# Designing an antibody Fv against ribosomal protein S24e

The binder covered a face of the archaeal 30S ribosomal protein S24e made of β-strands, a leucine-bearing loop and a helical stretch near the C-terminus. Exposed hydrophobic side chains lay among charged ones across this surface. All structures and binding outcomes here were predicted by computation, and none was measured.

Target sequence: MNIKILEEVESKLLGIKRLVLEVDHANSATPKREDIKNHIVKKYSVESNLVAVRNIFTNFGMNTSKVIVNIYNNEKDLKFLEPPKGKKVEAKKAA

Starting design: VH: EVQLLESGPGLVKPSQTLSLTCTVSGGSDSSRGVIWSWIRQHPGKGLEWIGYILYGRGSEYNPSLKSRVAMSVDTSKNQFSLTLSSVTAADTAVYYCAREDFQELFSFIWGQGTLVTVSS VL: DIQMTQSPSSLSASVGDRVTIACRASQSFLILLNWYQQKPGKAPKLLIYAADFLESGVPSRFSGSGSGTDFTLTISSVRPEDFATYFCQQSLKVPYTFGQGTKVDIK

Co-folded model of the target and the binder:
Amino acid sequence: MNIKILEEVESKLLGIKRLVLEVDHANSATPKREDIKNHIVKKYSVESNLVAVRNIFTNFGMNTSKVIVNIYNNEKDLKFLEPPKGKKVEAKKAA
Amino acid sequence: EVQLLESGPGLVKPSQTLSLTCTVSGGSDSSRGVIWSWIRQHPGKGLEWIGYILYGRGSEYNPSLKSRVAMSVDTSKNQFSLTLSSVTAADTAVYYCAREDFQELFSFIWGQGTLVTVSS
Amino acid sequence: DIQMTQSPSSLSASVGDRVTIACRASQSFLILLNWYQQKPGKAPKLLIYAADFLESGVPSRFSGSGSGTDFTLTISSVRPEDFATYFCQQSLKVPYTFGQGTKVDIK
Repeated sequence: MNIKILEEVESKLLGIKRLVLEVDHANSATPKREDIKNHIVKKYSVESNLVAVRNIFTNFGMNTSKVIVNIYNNEKDLKFLEPPKGKKVEAKKAA
Repeated sequence: EVQLLESGPGLVKPSQTLSLTCTVSGGSDSSRGVIWSWIRQHPGKGLEWIGYILYGRGSEYNPSLKSRVAMSVDTSKNQFSLTLSSVTAADTAVYYCAREDFQELFSFIWGQGTLVTVSS
Repeated sequence: DIQMTQSPSSLSASVGDRVTIACRASQSFLILLNWYQQKPGKAPKLLIYAADFLESGVPSRFSGSGSGTDFTLTISSVRPEDFATYFCQQSLKVPYTFGQGTKVDIK
């Protein structure tokens, strides 16, 4: 898995640095959010709780994905903007 | 399911202040992580982004309009508002509100638009 | 500010034609470009995001390509319901800016 930083843009109002990544995952499974997050944490020497993987876009028939990552200035801003941790519960038909 | 509806006067005289309100209906709403935007479209022309407001944090405006624009949010009424002061005929446009729920991922929704004419 | 320039300003096409619309940015930004369709009396509708990704429910005859400063929207086989005005938009830097639009008329 090879990761290339395509763009890096700051937003002062949102308190983020937004990264647009290209991930080459030829002959590999779709990259997991945690693997992308760990790479960014290492590359930017930032705390993992300040990194949010927002979007993973994979084109049909392509070995690459485009990924949007937000790096927050502090945990307060992250908690204000990012969705709380939660899981969609699959609705089951009542018997 | 979520719907936005712009409301306000259709006709405003030059030098007055244009005031518009966007009302959200048809779904659950949260003030946290919602970005409210105004965009306008001049007759027979393209679209112009006016600005956005992030409730509880602040706003950013198009520099071309910054001195005349203000936005506000009333979460108790599910409404957000635009004011544009000292209007001229150049401010005649269809005004759209838009809502992005930062916590719902790609929930970017436009209102129907409302025509505002600035004329004597 | 990033200026977006579309070409052509208008075109006419027959059903089944391939239509290509260009959008050029005054500054390089690699993928944060959207395409919208607008029909008379309606708000713009998102077709393509991040230069080449189709929004949910958009027919596969629409495609986007490009990066840097040069972007293209293509309709591979135009249908009667595709007559509309098309806009590109950059979402990289405030103020967000739109192209001036391309009107597609169906013969």

Binder residues are marked HC (heavy chain) or LC (light chain), and unmarked residues belong to the target. Numbering is sequential along each chain.

At the start, HC Y52 and HC E60 lay against loop residue L13. HC L54 covered the helical F80 and L81, while HC R57 formed a salt bridge with D77. On the strands, F57 was met by HC F106, LC Y49 and LC F53, and the light chain's CDR-L1 loop reached L6, E7, V20 and K66.

## Trial 1

HC G58S, HC Q103R and LC L30I together left predicted binding about the same. In CDR-H3, HC Q103 had hydrogen-bonded to the F80 backbone and touched L81, E82 and P83, whereas arginine kept only L81. LC I30 lost L6 and only grazed E7, and HC S58 remained peripheral. New contacts from HC L54 to L13 and LC F29 to E7 may have offset the losses. The starting design remained the current lead.

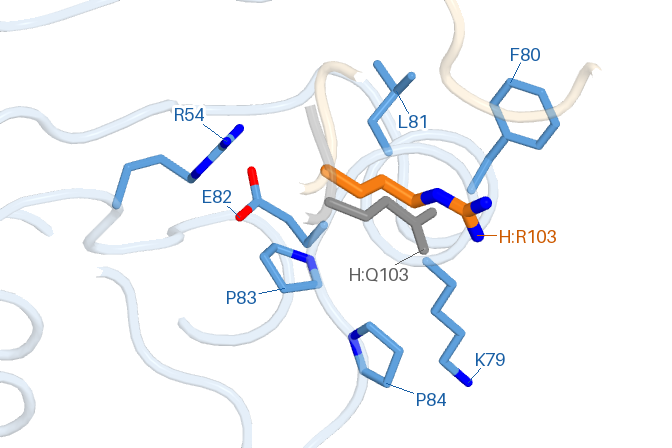
HC Q103R near F80, L81 and E82, with the old side chain gray, the new one orange and target residues blue. These views use one predicted model apiece and draw its polar contacts as dashes; the text counts only contacts that most of the models share.

## Trial 2

Combining HC R32G, HC F102I and LC I31F made no appreciable difference to the prediction. Glycine gave up most of the contact with F80, and HC I102 lost the backbone hydrogen bond and close fit that phenylalanine had with R54. LC F31 met V20 and K66 as isoleucine had. The lost contacts were apparently dispensable in this combination, and the changes were not kept.

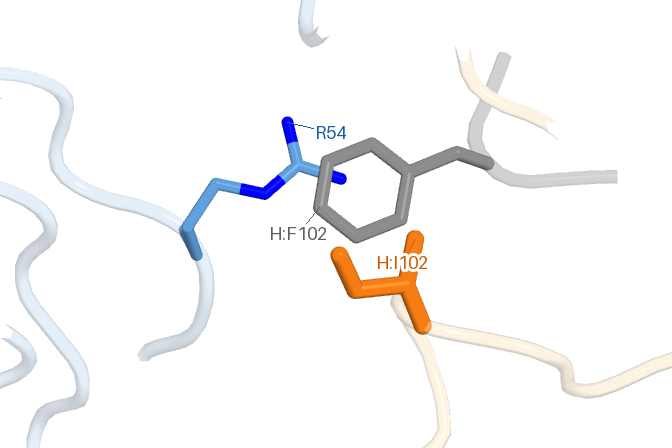
HC F102I beside R54, with the old binder laid onto the new pose.

## Trial 3

HC S59A was neutral for predicted binding and was set aside. Serine and alanine at this CDR-H2 position both just brushed L13, suggesting that the hydroxyl contributed little.

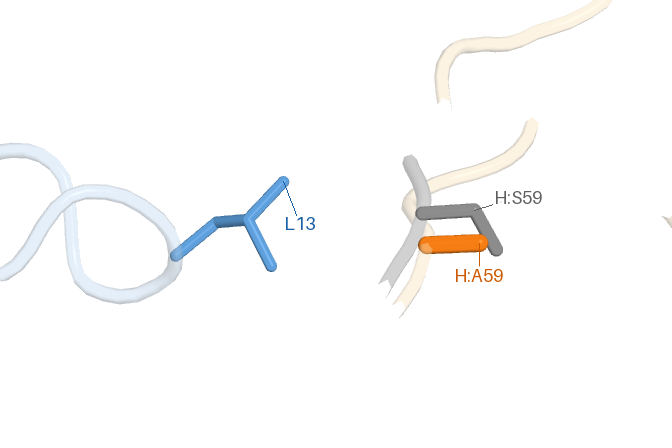
HC S59A beside L13.

## Trial 4

With HC F106V, LC F29H and LC I31E, the design came out level with the current lead in the prediction. LC E31 retained V20 and K66, reached L6 and added a salt bridge to K66, while LC H29 made fuller contact with E7. The smaller HC V106, however, lost F57. Gains and losses may have cancelled, and none of the changes was retained.

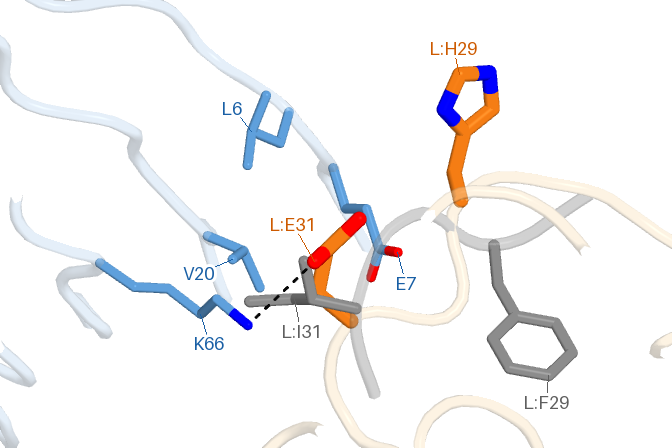
LC I31E and LC F29H near L6, E7, V20 and K66.

## Trial 5

HC L54Y, HC L105V and HC F106A had no clear net effect on predicted binding. The larger HC Y54 kept F80 and L81 and extended to L14. HC A106 lost F57, but its neighbour HC V105 now rested against that ring, possibly compensating. The current lead stayed as it was.

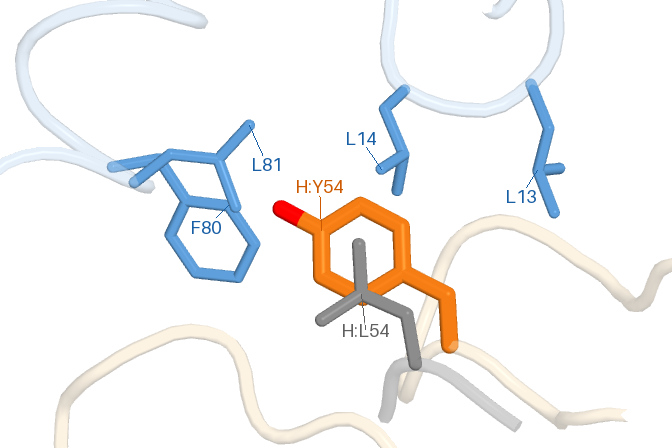
HC L54Y among L13, L14, F80 and L81.

## Trial 6

The combination of HC I35L, LC F53L and LC L92V was predicted to strengthen binding. LC L53 preserved the contact with F57, LC V92 loosened its hold on V9, and HC L35 sat lightly against L13 and L14.

More happened elsewhere: HC L54 traded L81 for L13 and L14, and HC F102 left R54 for I16. Better burial of the target's hydrophobic loop is a plausible explanation, although no single change can be credited. This design became the current lead.

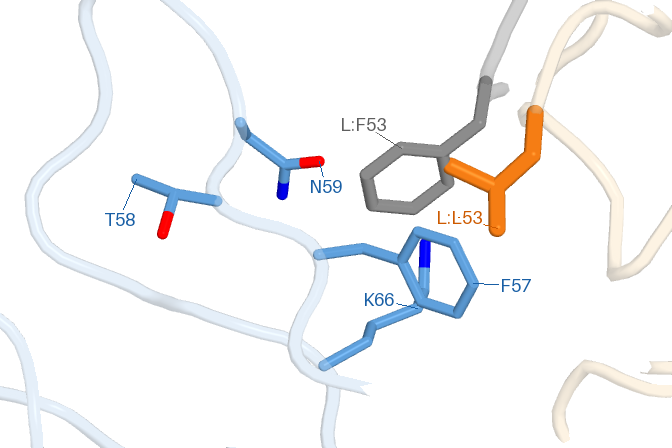
LC F53L near F57 and K66.

## Trial 7

For HC V34Y, the predicted effect was positive, and the change was carried forward. Neither valine nor tyrosine at this CDR-H1 position touched the target consistently, and HC R32 lost a hydrogen bond to the K79 backbone. The contacts therefore do not explain the gain, though tyrosine may have influenced the shape of the binder's loops.

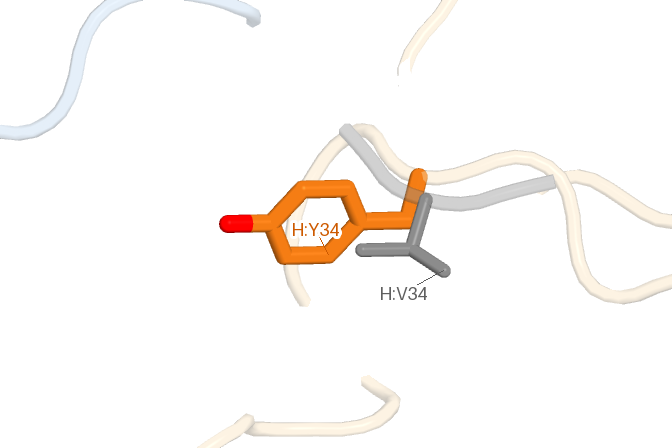
HC V34Y, with no target residue close enough to be drawn.

## Trial 8

A design carrying HC E60D, HC Q103D and LC I31L came out behind in the prediction and was dropped. In the current lead, HC Q103 hydrogen-bonded to R54, Y72 and the L81 backbone. The shorter aspartate, which cannot donate hydrogen bonds as an amide does, replaced this network with a salt bridge to R54. LC L31 kept its backbone bond to E7 but lost L6 and V20, while HC D60 stayed marginal at L13.

The binder also settled differently, and LC L30 lost its hold on L6 and E7. The new charge pair apparently could not repay these scattered losses.

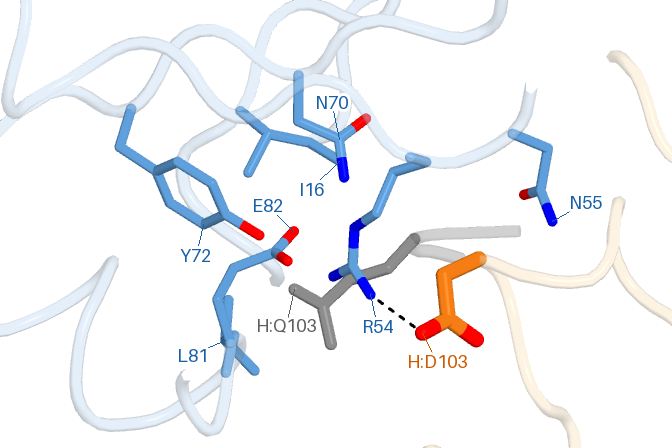
HC Q103D near R54, Y72 and L81.

## Trial 9

HC F102T, LC L32F and LC L53E together came out ahead in the prediction. HC F102 had spanned V9, S11, L14 and I16 and bonded through its backbone to R18, whereas threonine touched only L14. LC L32 had lain against E7, but the new phenylalanine met R18 and I68. LC E53 kept F57 and lost K66.

As the binder repositioned, HC L105 gained R54, and HC F106 gained F57 and I68. An aromatic ring suits both a hydrophobic isoleucine and the flat end of an arginine, so fuller coverage of the strands may have outweighed the losses. All three changes entered the current lead.

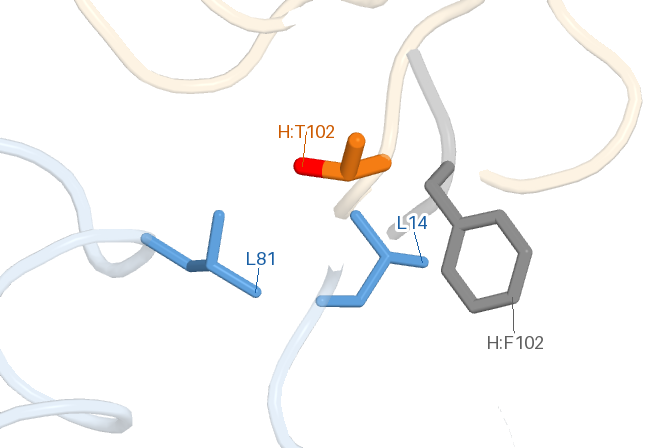
HC F102T near L14 and L81, with the old binder laid onto the new pose.

## Trial 10

LC L30T was predicted to strengthen binding and was adopted. Threonine preserved leucine's contact with L6 and added hydrogen bonding to E7 through both backbone and side chain, while HC R32 slipped off F80. Threonine's methyl and hydroxyl groups suit a site where greasy and acidic residues adjoin. Isoleucine, also β-branched, had brought no gain among the changes of trial 1, which fits a role for the hydroxyl.

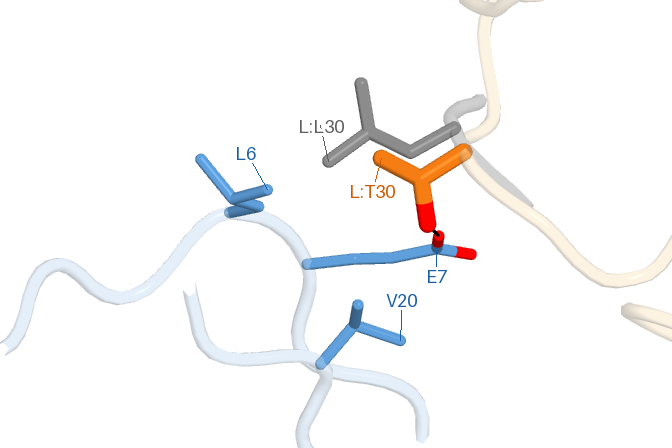
LC L30T near L6, E7 and V20.

## Trial 11

HC R32G, now tested alone, left the prediction essentially unchanged and was not adopted. Arginine had only skimmed K79 and F80, and glycine still skimmed F80. As in trial 2, the long side chain appeared unnecessary.

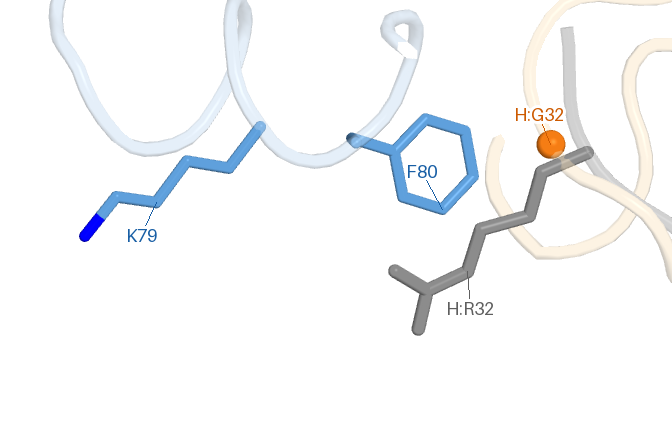
HC R32G near K79 and F80.

## Trial 12

The predicted effect of LC K93R was negligible. Lysine at this CDR-L3 position had no stable target contact, and arginine reached V9 only faintly. LC T30 fitted more closely against E7, without evident benefit. The current lead kept its lysine.

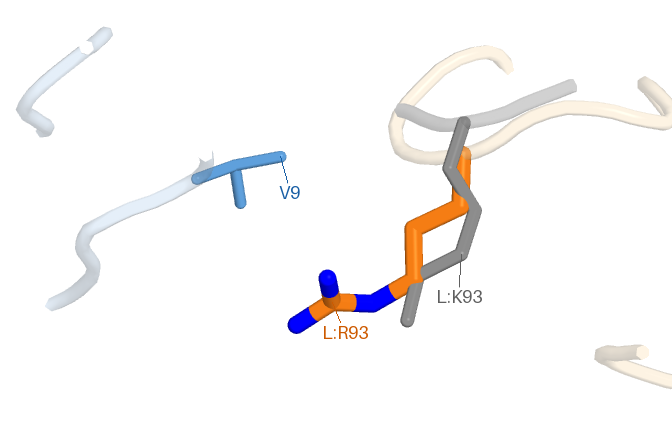
LC K93R near V9.

## Trial 13

On its own, HC E60D neither strengthened nor weakened predicted binding, so glutamate stayed. Both acids lay against L13, indicating that the extra methylene mattered little. This suggests that the setback in trial 8 came mainly from the other changes, although the pose had altered since then.

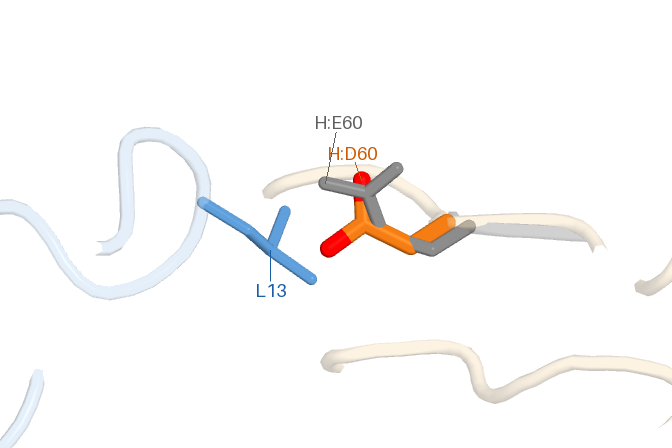
HC E60D beside L13.

## Trial 14

Introducing HC G33L, HC L54Y and HC R57D was predicted to weaken binding greatly. HC R57 had linked the target's loop and helix, hydrogen-bonding to the L13 backbone, lying against L13 and F80, and pairing with D77. Aspartate made no steady contact, and its charge would be expected to repel D77. HC Y54 gained L14 but lost F80, while HC L33 pressed against L81.

The binder moved, and HC Q103 lost its hydrogen bond to R54. Because HC L54Y had been tolerated in trial 5, the charge reversal is the likeliest cause, though crowding by HC L33 cannot be excluded. The changes were discarded.

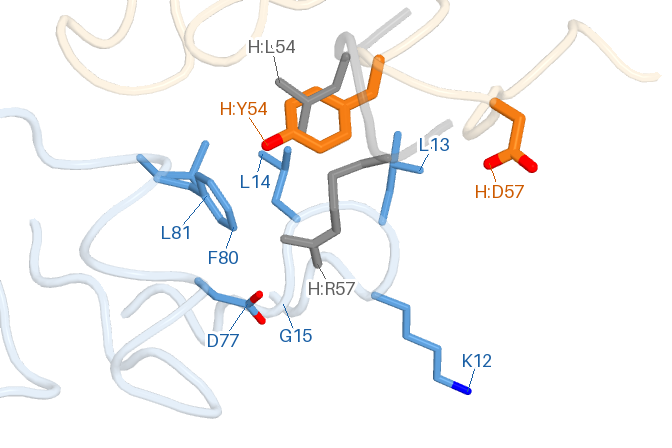
HC L54Y and HC R57D near L13, L14, D77, F80 and L81.

## Trial 15

For HC F106Y, the predicted effect was negative, and phenylalanine was retained. Both rings contacted F57 and I68, but the added hydroxyl found no hydrogen-bond partner on the target, and HC L105 lost R54. A polar tip may fit poorly in this hydrophobic patch. The smaller nonpolar residues in trials 4 and 5 had been tolerated, albeit with other changes and in an earlier pose.

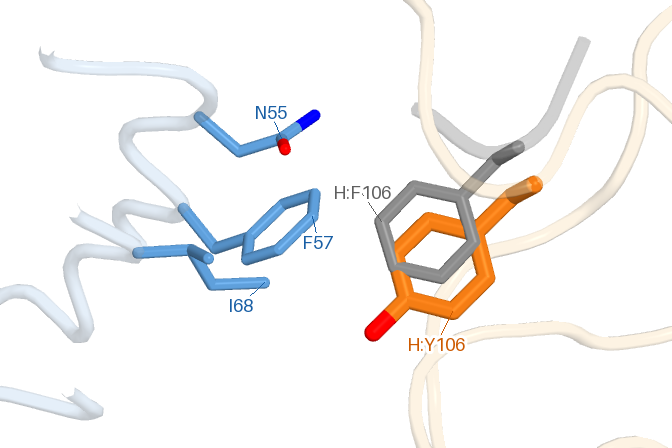
HC F106Y near N55, F57 and I68.

## The final design

The best design was the one reached in trial 10. It carried HC V34Y, HC I35L, HC F102T, LC L30T, LC L32F, LC F53E (by way of leucine) and LC L92V. It came out far ahead of the start in the prediction, with a confidently modelled interface.

Final design: VH: EVQLLESGPGLVKPSQTLSLTCTVSGGSDSSRGYLWSWIRQHPGKGLEWIGYILYGRGSEYNPSLKSRVAMSVDTSKNQFSLTLSSVTAADTAVYYCAREDTQELFSFIWGQGTLVTVSS VL: DIQMTQSPSSLSASVGDRVTIACRASQSFTIFLNWYQQKPGKAPKLLIYAADELESGVPSRFSGSGSGTDFTLTISSVRPEDFATYFCQQSVKVPYTFGQGTKVDIK

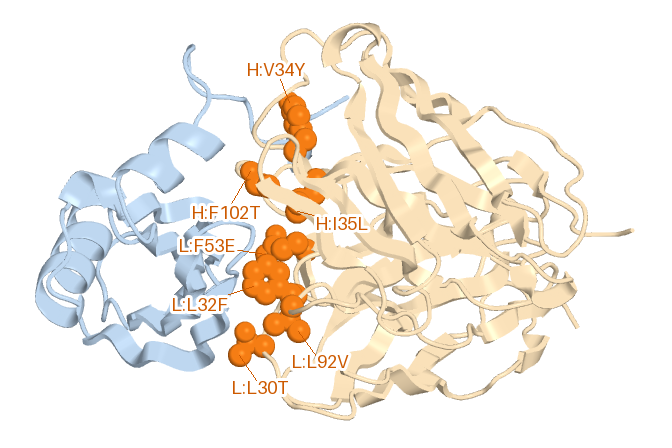
The final complex, with the target pale blue, the binder pale orange and side chains that differ from the start shown as orange spheres.

## What this target wants from a binder

On the strands, the predictions favor broad, largely nonpolar coverage of V20, F57, I68 and the neighbouring R18. LC I31, LC F32, HC L105 and HC F106 supplied much of it, with LC Y49, LC A50 and LC E53 surrounding F57. Beside L6 and E7, they favor a small hydrogen-bonding residue, as with threonine at LC 30.

Across the loop and helix, the favored arrangement has hydrophobic side chains at HC 35, HC 52 and HC 54 against L13, L14, F80 and L81. Arginine at HC 57 pairs with D77, and glutamine at HC 103 links R54, Y72 and the L81 backbone. Tyrosine at HC 34 is also favored, despite making no steady contact.

The predictions argue against tyrosine at HC 106 and, less certainly because they were tested only in combinations, against aspartate at HC 57 or HC 103. The changes tried at HC 32, HC 59, HC 60 and LC 93 offered no predicted advantage.